# Designing a minibinder for an AbiEi family antitoxin domain

The target is a Hyphomicrobiales protein containing a type IV toxin-antitoxin system AbiEi family antitoxin domain. Its site combines several helices with neighbouring loops, and the binder is a 90-residue helical miniprotein. Every structure here is predicted, and every binding outcome is computed from those structures rather than measured.

Target sequence: MFELGAERKPLALLVGAYPAGYTEAQWASLAGFKRTGGTWSTYKSRLRTKGAVEQRGDLWFATQVGVDAIGGDIPDMPRTPDERLAMWKSKIAAVGPMLDVLRNFYPNQISRDDLAQQIGMAAGGGSFGTYLSRLRSNGLLEEPQRGFYRLTSAIMGDI

Starting binder: SDEDDEEDRGRYAGMTREERRFERPKDEIVEILELEIDEVDDILYGFRKQLDKATAEGDKREARIAGAKVDFALGIVEALMEIKAEVQAL

Predicted structure:
Amino acid sequence: MFELGAERKPLALLVGAYPAGYTEAQWASLAGFKRTGGTWSTYKSRLRTKGAVEQRGDLWFATQVGVDAIGGDIPDMPRTPDERLAMWKSKIAAVGPMLDVLRNFYPNQISRDDLAQQIGMAAGGGSFGTYLSRLRSNGLLEEPQRGFYRLTSAIMGDI
Amino acid sequence: SDEDDEEDRGRYAGMTREERRFERPKDEIVEILELEIDEVDDILYGFRKQLDKATAEGDKREARIAGAKVDFALGIVEALMEIKAEVQAL
Repeated sequence: MFELGAERKPLALLVGAYPAGYTEAQWASLAGFKRTGGTWSTYKSRLRTKGAVEQRGDLWFATQVGVDAIGGDIPDMPRTPDERLAMWKSKIAAVGPMLDVLRNFYPNQISRDDLAQQIGMAAGGGSFGTYLSRLRSNGLLEEPQRGFYRLTSAIMGDI
Repeated sequence: SDEDDEEDRGRYAGMTREERRFERPKDEIVEILELEIDEVDDILYGFRKQLDKATAEGDKREARIAGAKVDFALGIVEALMEIKAEVQAL
């Protein structure tokens, strides 16, 4: 049977942006994958092999083959910041409370100590640092000022 | 205990005591699954690099071996993700 597997969602994101593109980091994060993960790398490779996507400079694009394969229907994509956050909370359940605090402060930044206090964790604790690192590696967290955190525009932008 | 304070952060708000007694062990299992998924995903990334290298060098035998490793590890990741989703839905 002809079918896009789990790589359908990453493709649908590029089709929705067509004829514009995303950097790979933006594309992976919006799709809910770590850019340096094996799953992401495999889905990207499948789409490239099928001729559904192409890279131009730093940006990735759907091709006409990719656009046709999606057929104009993208019903399962998280289209709003809150839907994208809900997706990430389902993928990394442990960081849910941290994401909620960051969401409530957005577009304002929050200090490390205040973020830890809001979620009832020790700012110097190993678990807290691990959660920050997971958000950062998945492209969800930025540090606009040293020691202050905010969600990235990739997740929060309707832009 | 100090761990009980973490139970009250956001996620468990609005739940009864009995509901929290069920949700907490469930959340712990989910966290373990998330860690295992991440670990296998890193291993898979290594297999992807092996496959890409073999493909670029035209080494068909090595590409088949690496490709099988990729398929196997991806199957594990996807199965773990499905198991996690089922646990979250309980």

Each round mutates the parent, meaning the best design so far, and is compared with it. Residues belong to the binder unless marked as the target's.

## Round 1: Arg9His

Arg9, in helix 1, grazes target Ile119. Is the Arg9His variant predicted to bind worse?

Result: No, about equally, and the parent stays. Histidine makes no lasting contact, suggesting that arginine contributes little.

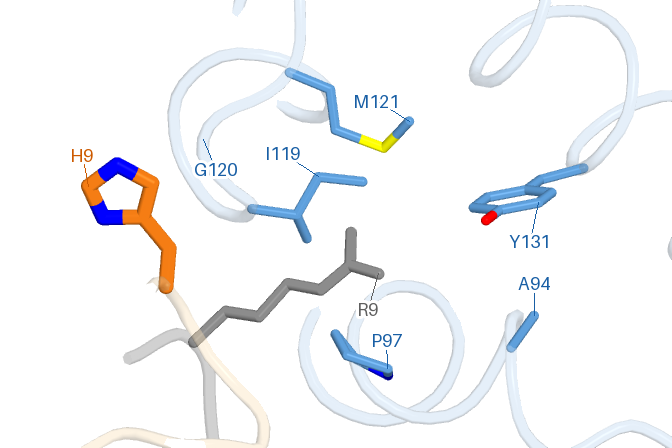
Arg9His near target Ile119, with the old side chain gray, the new one orange and target residues blue. In every panel, a dashed line is a polar contact in that particular model; the text goes by what most predictions agree on, which may be fewer bonds.

## Round 2: Leu44Trp

Leu44, in helix 2, rests against target Gly38. Does Leu44Trp favour predicted binding or disfavour it?

Result: It strongly disfavours it and is dropped. The binder can no longer be placed reliably. Glycine lets a partner approach the backbone closely, probably leaving no room for an indole ring.

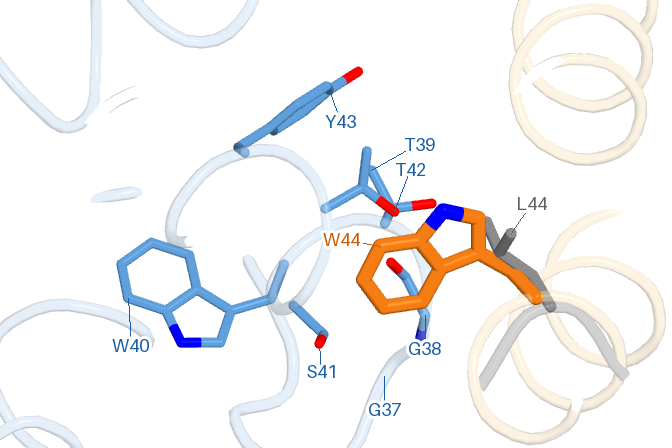
Leu44Trp, overlaid on the parent's pose, beside target Gly38 and Thr39.

## Round 3: Glu31Tyr, Leu44Thr, Leu74Tyr and Glu78Leu

In helix 2, Glu31 brushes target Ala94 and Tyr131, and Leu44 meets target Gly38. In helix 3, Leu74 lies against target Thr39 and Tyr43, and Glu78 hydrogen-bonds to that tyrosine. How would you characterise this set's predicted outcome?

Result: Impaired binding, so the parent stays. The binding position becomes uncertain. Leucine cannot replace Glu78's hydrogen bond, but no single mutation can be blamed.

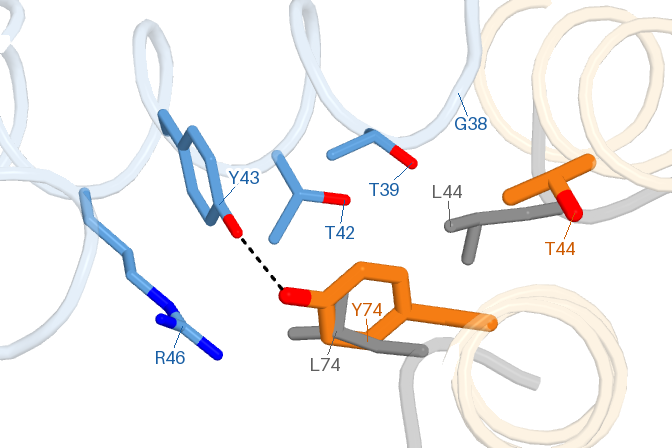
Leu74Tyr and Leu44Thr near target Gly38, Thr39 and Tyr43.

## Round 4: Glu34Phe

Glu34, in helix 2, contacts target Ile92 and hydrogen-bonds to the backbone of target Ala93. Does Glu34Phe raise predicted binding?

Result: It doesn't; it lowers it and is discarded. The ring lies against target Ile92 and Arg134, which apparently fails to compensate for the lost hydrogen bond.

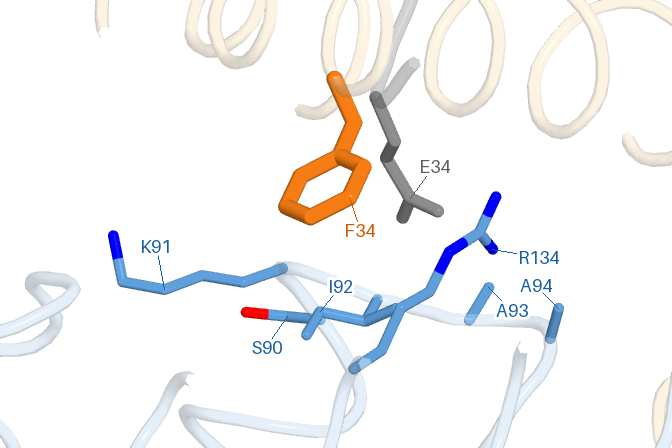
Glu34Phe near target Ile92, Ala93 and Arg134.

## Round 5: Asp41Glu

Asp41, in helix 2, sits against target Gly37 and hydrogen-bonds to target Gly38 and Thr39, largely through their backbone. What is Asp41Glu likely to do to modelled binding?

Result: Likely diminish it, so Asp41 stays. The variant has no dependable placement. Its charge is unchanged, so the extra methylene probably pushes the carboxylate out of register with its partners.

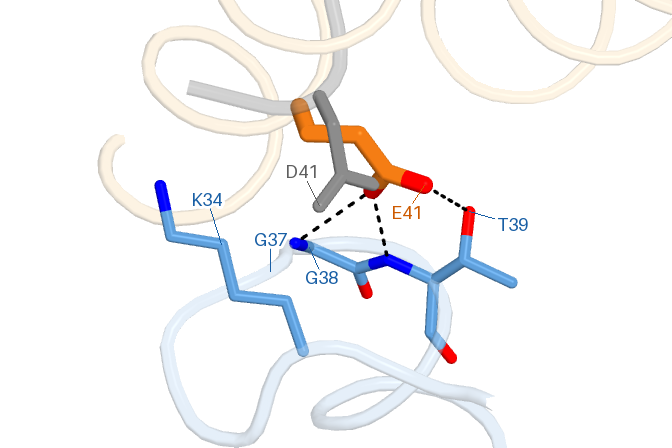
Asp41Glu beside target Gly37, Gly38 and Thr39.

## Round 6: Arg9Tyr, Leu35Asp, Tyr45Leu and Val77Ser

Arg9, Leu35 (helix 2) and Val77 (helix 3) lightly touch target Ile119, Arg134 and Thr39, respectively. Tyr45, in helix 2, covers target Thr36, Gly37, Gly38 and Ser41. Is this variant predicted to bind worse?

Result: No, about equally, and the parent stays. Tyr9 remains peripheral. Asp35 and Asp71 form salt bridges with target Arg134 and Arg46, and Ser77 hydrogen-bonds to target Thr39. However, Leu45 reaches only target Gly38, Asp41 loses a backbone hydrogen bond, and Asp42 loses its salt bridge to target Lys34. Gains and losses may cancel.

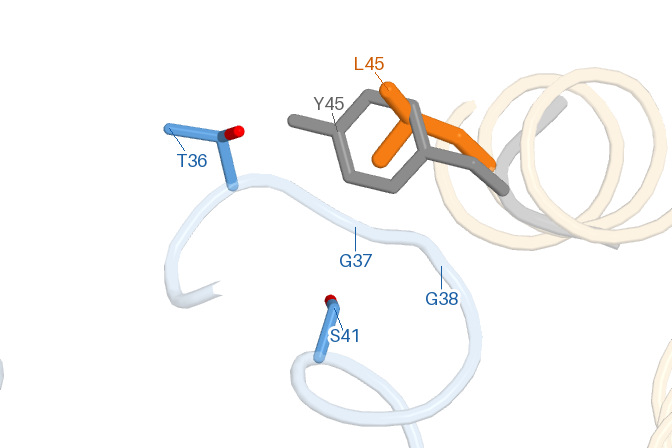
Tyr45Leu near target Thr36, Gly37, Gly38 and Ser41.

## Round 7: Leu44Phe

The parent's Leu44 lies against target Gly38. Does Leu44Phe favour predicted binding or disfavour it?

Result: It strongly disfavours it and is rejected. As with tryptophan, no trustworthy arrangement emerges, suggesting that this space is too tight for aromatic rings.

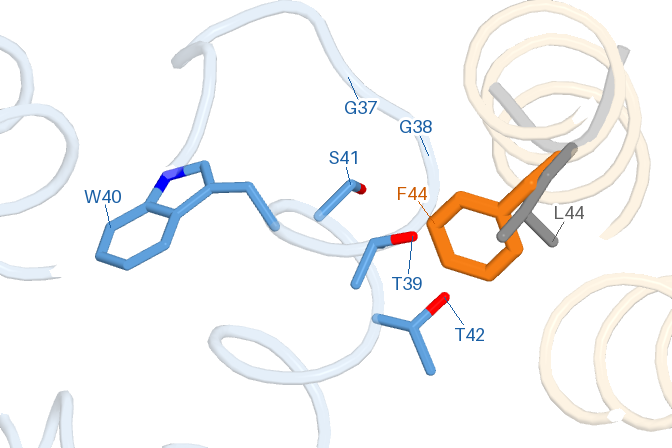
Leu44Phe, overlaid on the parent's pose, beside target Gly38 and Thr39.

## Round 8: Arg9Trp

Arg9 makes only glancing contact with target Ile119. How would you characterise the predicted outcome of Arg9Trp?

Result: Essentially unchanged binding, so the parent stays. Tryptophan settles against target Ile119 without evident benefit. Position 9 seems tolerant.

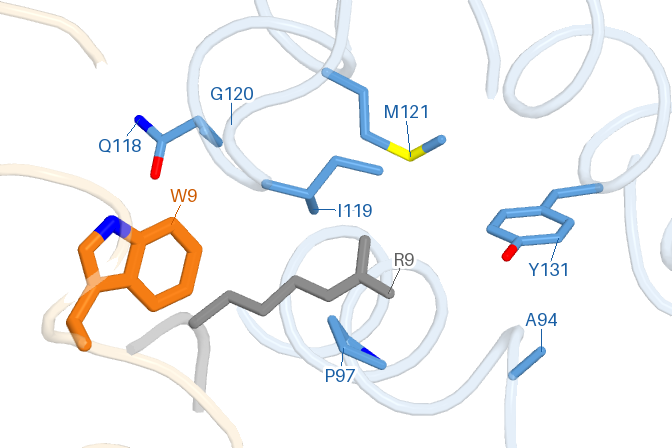
Arg9Trp near target Ile119 and Gly120.

## Round 9: Glu31Asp

Glu31 skims target Ala94 and Tyr131. Does Glu31Asp raise predicted binding?

Result: It does, and the variant becomes the parent. The shorter acid retains only a light touch on target Ala94, so its contacts do not explain the gain.

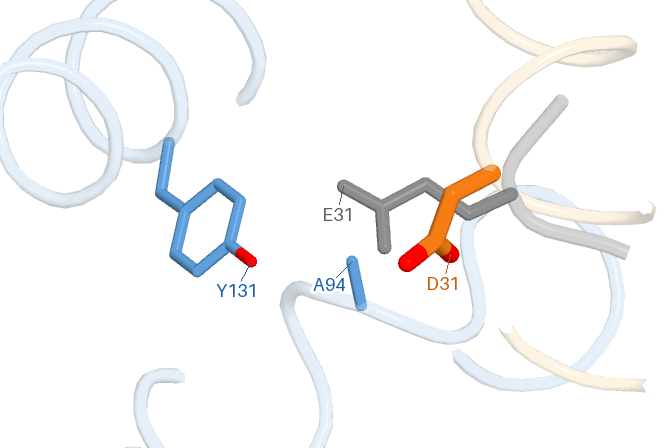
Glu31Asp near target Ala94 and Tyr131.

## Round 10: Glu34Gln

In this parent, Glu34 contacts target Ile92, hydrogen-bonds to the target's Ala93 backbone and forms a salt bridge with target Arg134. What is Glu34Gln likely to do to modelled binding?

Result: Likely diminish it, and the parent stays. Glutamine merely brushes target Lys91 and Arg134, while Asp38 switches its salt bridge from target Lys34 to Arg134. Losing glutamate's polar contacts plausibly costs binding in this parent.

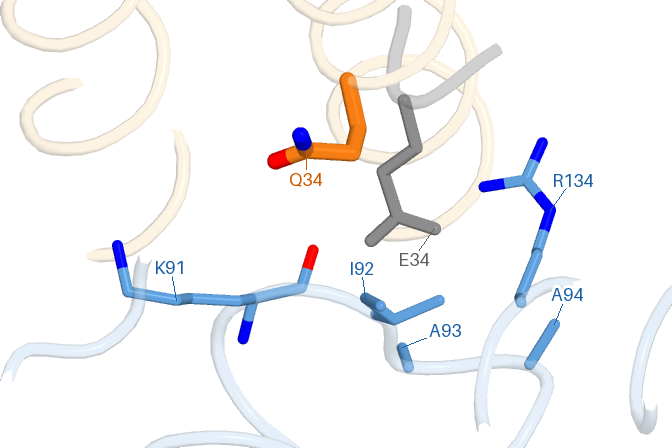
Glu34Gln near target Lys91, Ala93 and Arg134.

## Round 11: Gly10Ile

Gly10, in helix 1, just reaches target Pro97 and Ile119. Is the Gly10Ile variant predicted to bind worse?

Result: Yes, worse, so it is set aside. Isoleucine nestles against both nonpolar residues, and these contacts leave the decline unexplained.

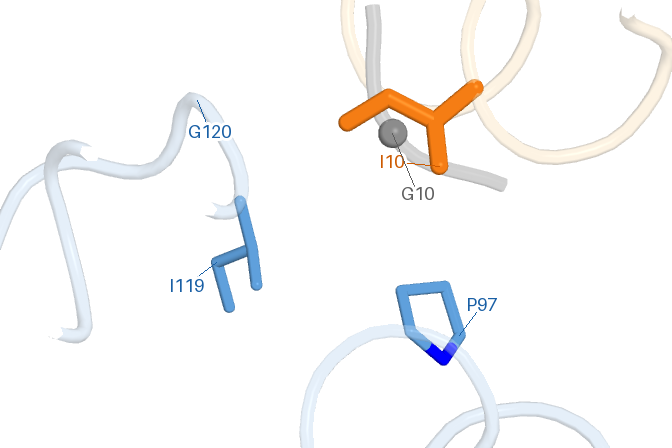
Gly10Ile near target Pro97 and Ile119.

## Round 12: Arg48Gln

Arg48, in helix 2, lies along target Ser41 and Thr42 and hydrogen-bonds to target Ser45. Does Arg48Gln favour predicted binding or disfavour it?

Result: It favours it, giving a new parent. Glutamine keeps those contacts and adds a hydrogen bond to target Thr42. Val70 also meets that threonine, and Asp71 pairs with target Arg46, although Asp38 loses its bridge to target Lys34. A shorter amide, able to donate and accept hydrogen bonds, may suit these hydroxyls better.

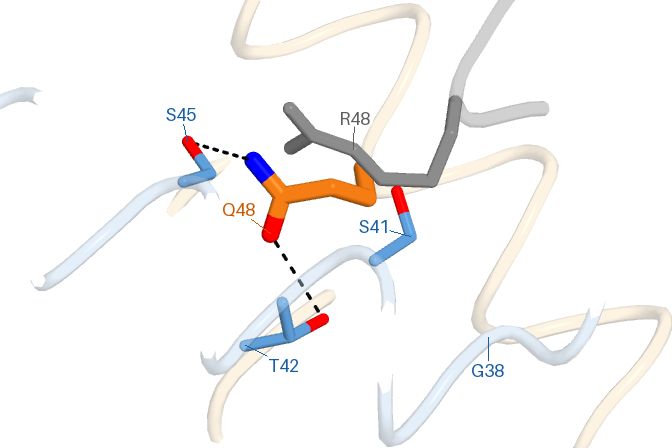
Arg48Gln beside target Ser41, Thr42 and Ser45.

## Round 13: Gly10Ile, Val30Ala, Glu34Val and Lys49Gln

Gly10 grazes the target around Pro97 and Ile119. In helix 2, Val30 brushes target Ala93, Glu34 bonds to target Ala93 and Arg134, and Lys49 has no regular partner. How would you characterise this set's predicted outcome?

Result: Improved binding, and all four are carried forward. Ile10 rests on target Ile119, Val34 skims target Lys91, Ile92 and Arg134, and Ala30 and Gln49 make no persistent contact. Glu7 gains a hydrogen bond to target Tyr131. No mutation can take sole credit, but Glu34 proves replaceable in this setting, and Gly10Ile, unfavourable alone, is accommodated.

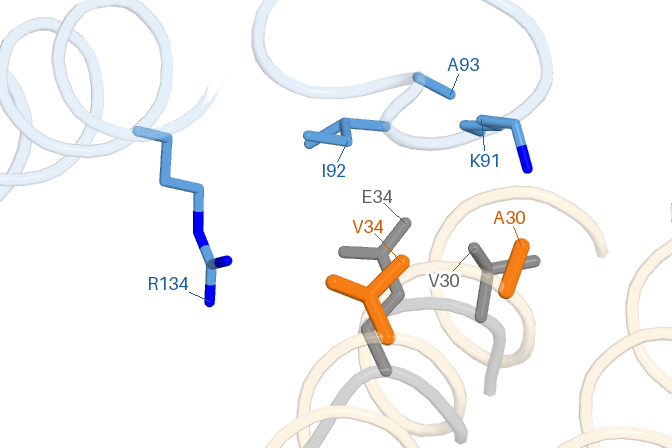
Glu34Val and Val30Ala near target Ile92, Ala93 and Arg134.

## Round 14: Val34Glu, Tyr45Lys, Gln48Arg and Arg61Lys

Val34 lightly touches target Lys91, Ile92 and Arg134, Tyr45 covers the target's Thr36 loop, and Gln48 hydrogen-bonds to target Thr42 and Ser45. Arg61, in helix 3, has no regular partner. Does this set raise predicted binding?

Result: It doesn't; it lowers it, and the parent stays. Glu34 pairs with target Lys91, and Lys45 bonds to the target's Thr36 backbone. Yet tyrosine's broad contact disappears, Arg48 lacks the hydrogen bond to target Thr42, and Asp41 loosens its hold on target Gly38. These losses may jointly outweigh the gains.

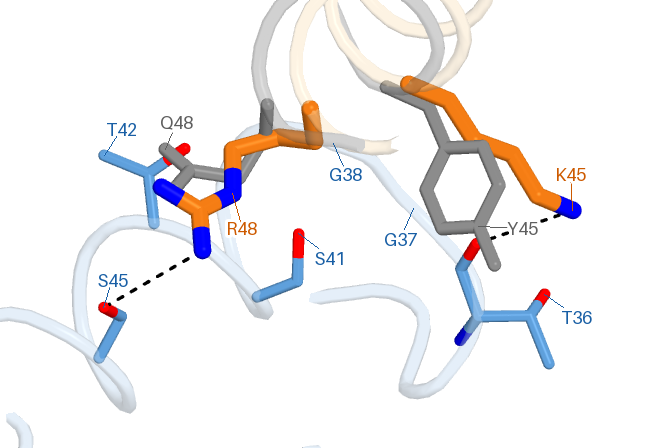
Gln48Arg and Tyr45Lys near target Thr36, Thr42 and Ser45.

## Round 15: Leu74Ser

Leu74 sits against target Thr39 and Tyr43. What is Leu74Ser likely to do to modelled binding?

Result: Likely diminish it, so leucine stays. Serine loses touch with the target, as do Val70, Asp71 and Glu78, although Asp42 regains its bridge to target Lys34. Leucine's nonpolar bulk probably helps seat helix 3.

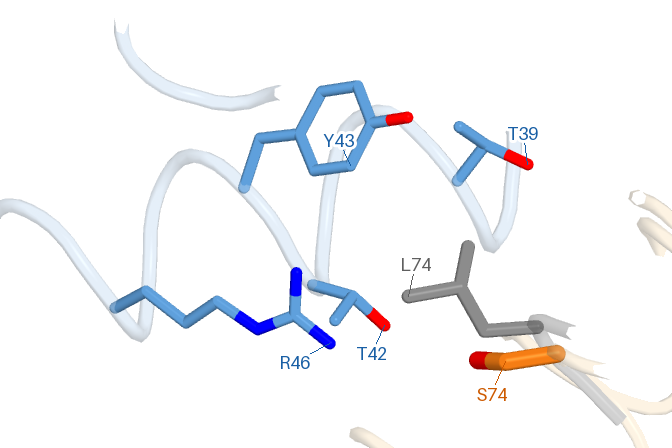
Leu74Ser near target Thr39 and Tyr43.

## Round 16: Lys84Asp

Lys84, in helix 3, hydrogen-bonds to the backbone of target Ser90 and Lys91. Is the Lys84Asp variant predicted to bind worse?

Result: Yes, far worse, and it is rejected. Aspartate only grazes target Lys91. Short and negative, it cannot donate hydrogen bonds to backbone carbonyls as lysine can, which likely explains the loss.

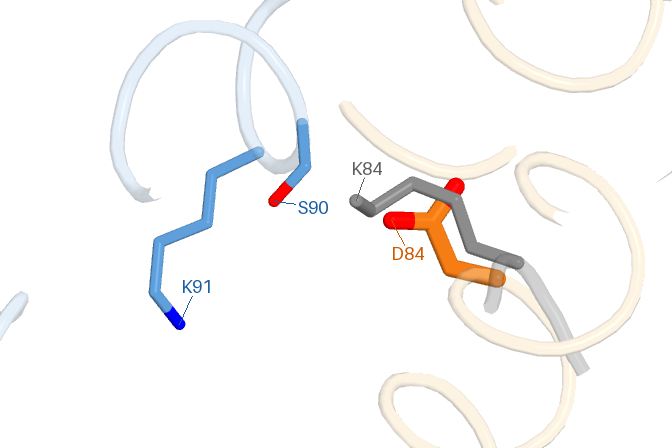
Lys84Asp beside target Ser90 and Lys91.

## Round 17: Lys84Pro

Lys84 again starts with its hydrogen bonds to target Ser90 and Lys91. Does Lys84Pro favour predicted binding or disfavour it?

Result: It strongly disfavours it, and the parent stays. Proline makes no stable contact, and Gln88 loses its bond to target Ser90. Like aspartate, proline lacks a donor, and it may also distort the helix.

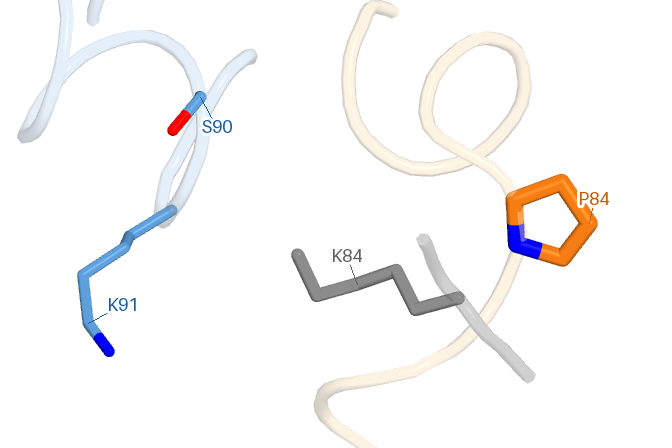
Lys84Pro beside target Ser90 and Lys91.

## The resulting design

The best design comes from round 13 and carries Gly10Ile, Val30Ala, Glu31Asp, Glu34Val, Arg48Gln and Lys49Gln. Its interface is confidently modelled, and its predicted binding is far better than the starting binder's.

Final binder: SDEDDEEDRIRYAGMTREERRFERPKDEIADILVLEIDEVDDILYGFQQQLDKATAEGDKREARIAGAKVDFALGIVEALMEIKAEVQAL

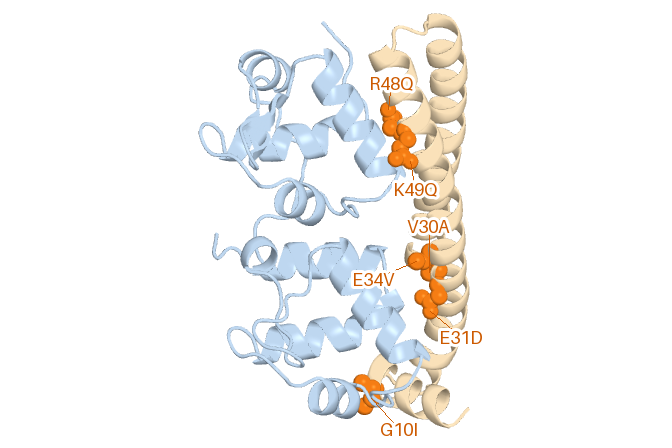
The final complex, with the target pale blue, the binder pale orange and side chains that differ from the start as orange spheres.

## What this target wants

The predictions favour a close fit around target Gly38 and Thr39: a short acid at binder position 41, leucine at 44 and probably tyrosine at 45. They prefer glutamine at 48 for the hydroxyls of target Thr42 and Ser45, leucine at 74 against target Thr39 and Tyr43, and lysine at 84 for the target's Ser90 and Lys91 backbone. Aspartate is preferred to glutamate at 31, for unclear reasons. Position 9 is permissive, while 10 and 34 appear to depend on accompanying mutations.

The predictions argue against aromatic rings at 44, a longer acid at 41, serine at 74, and aspartate or proline at 84. Added nonpolar contact alone does not ensure better predicted binding.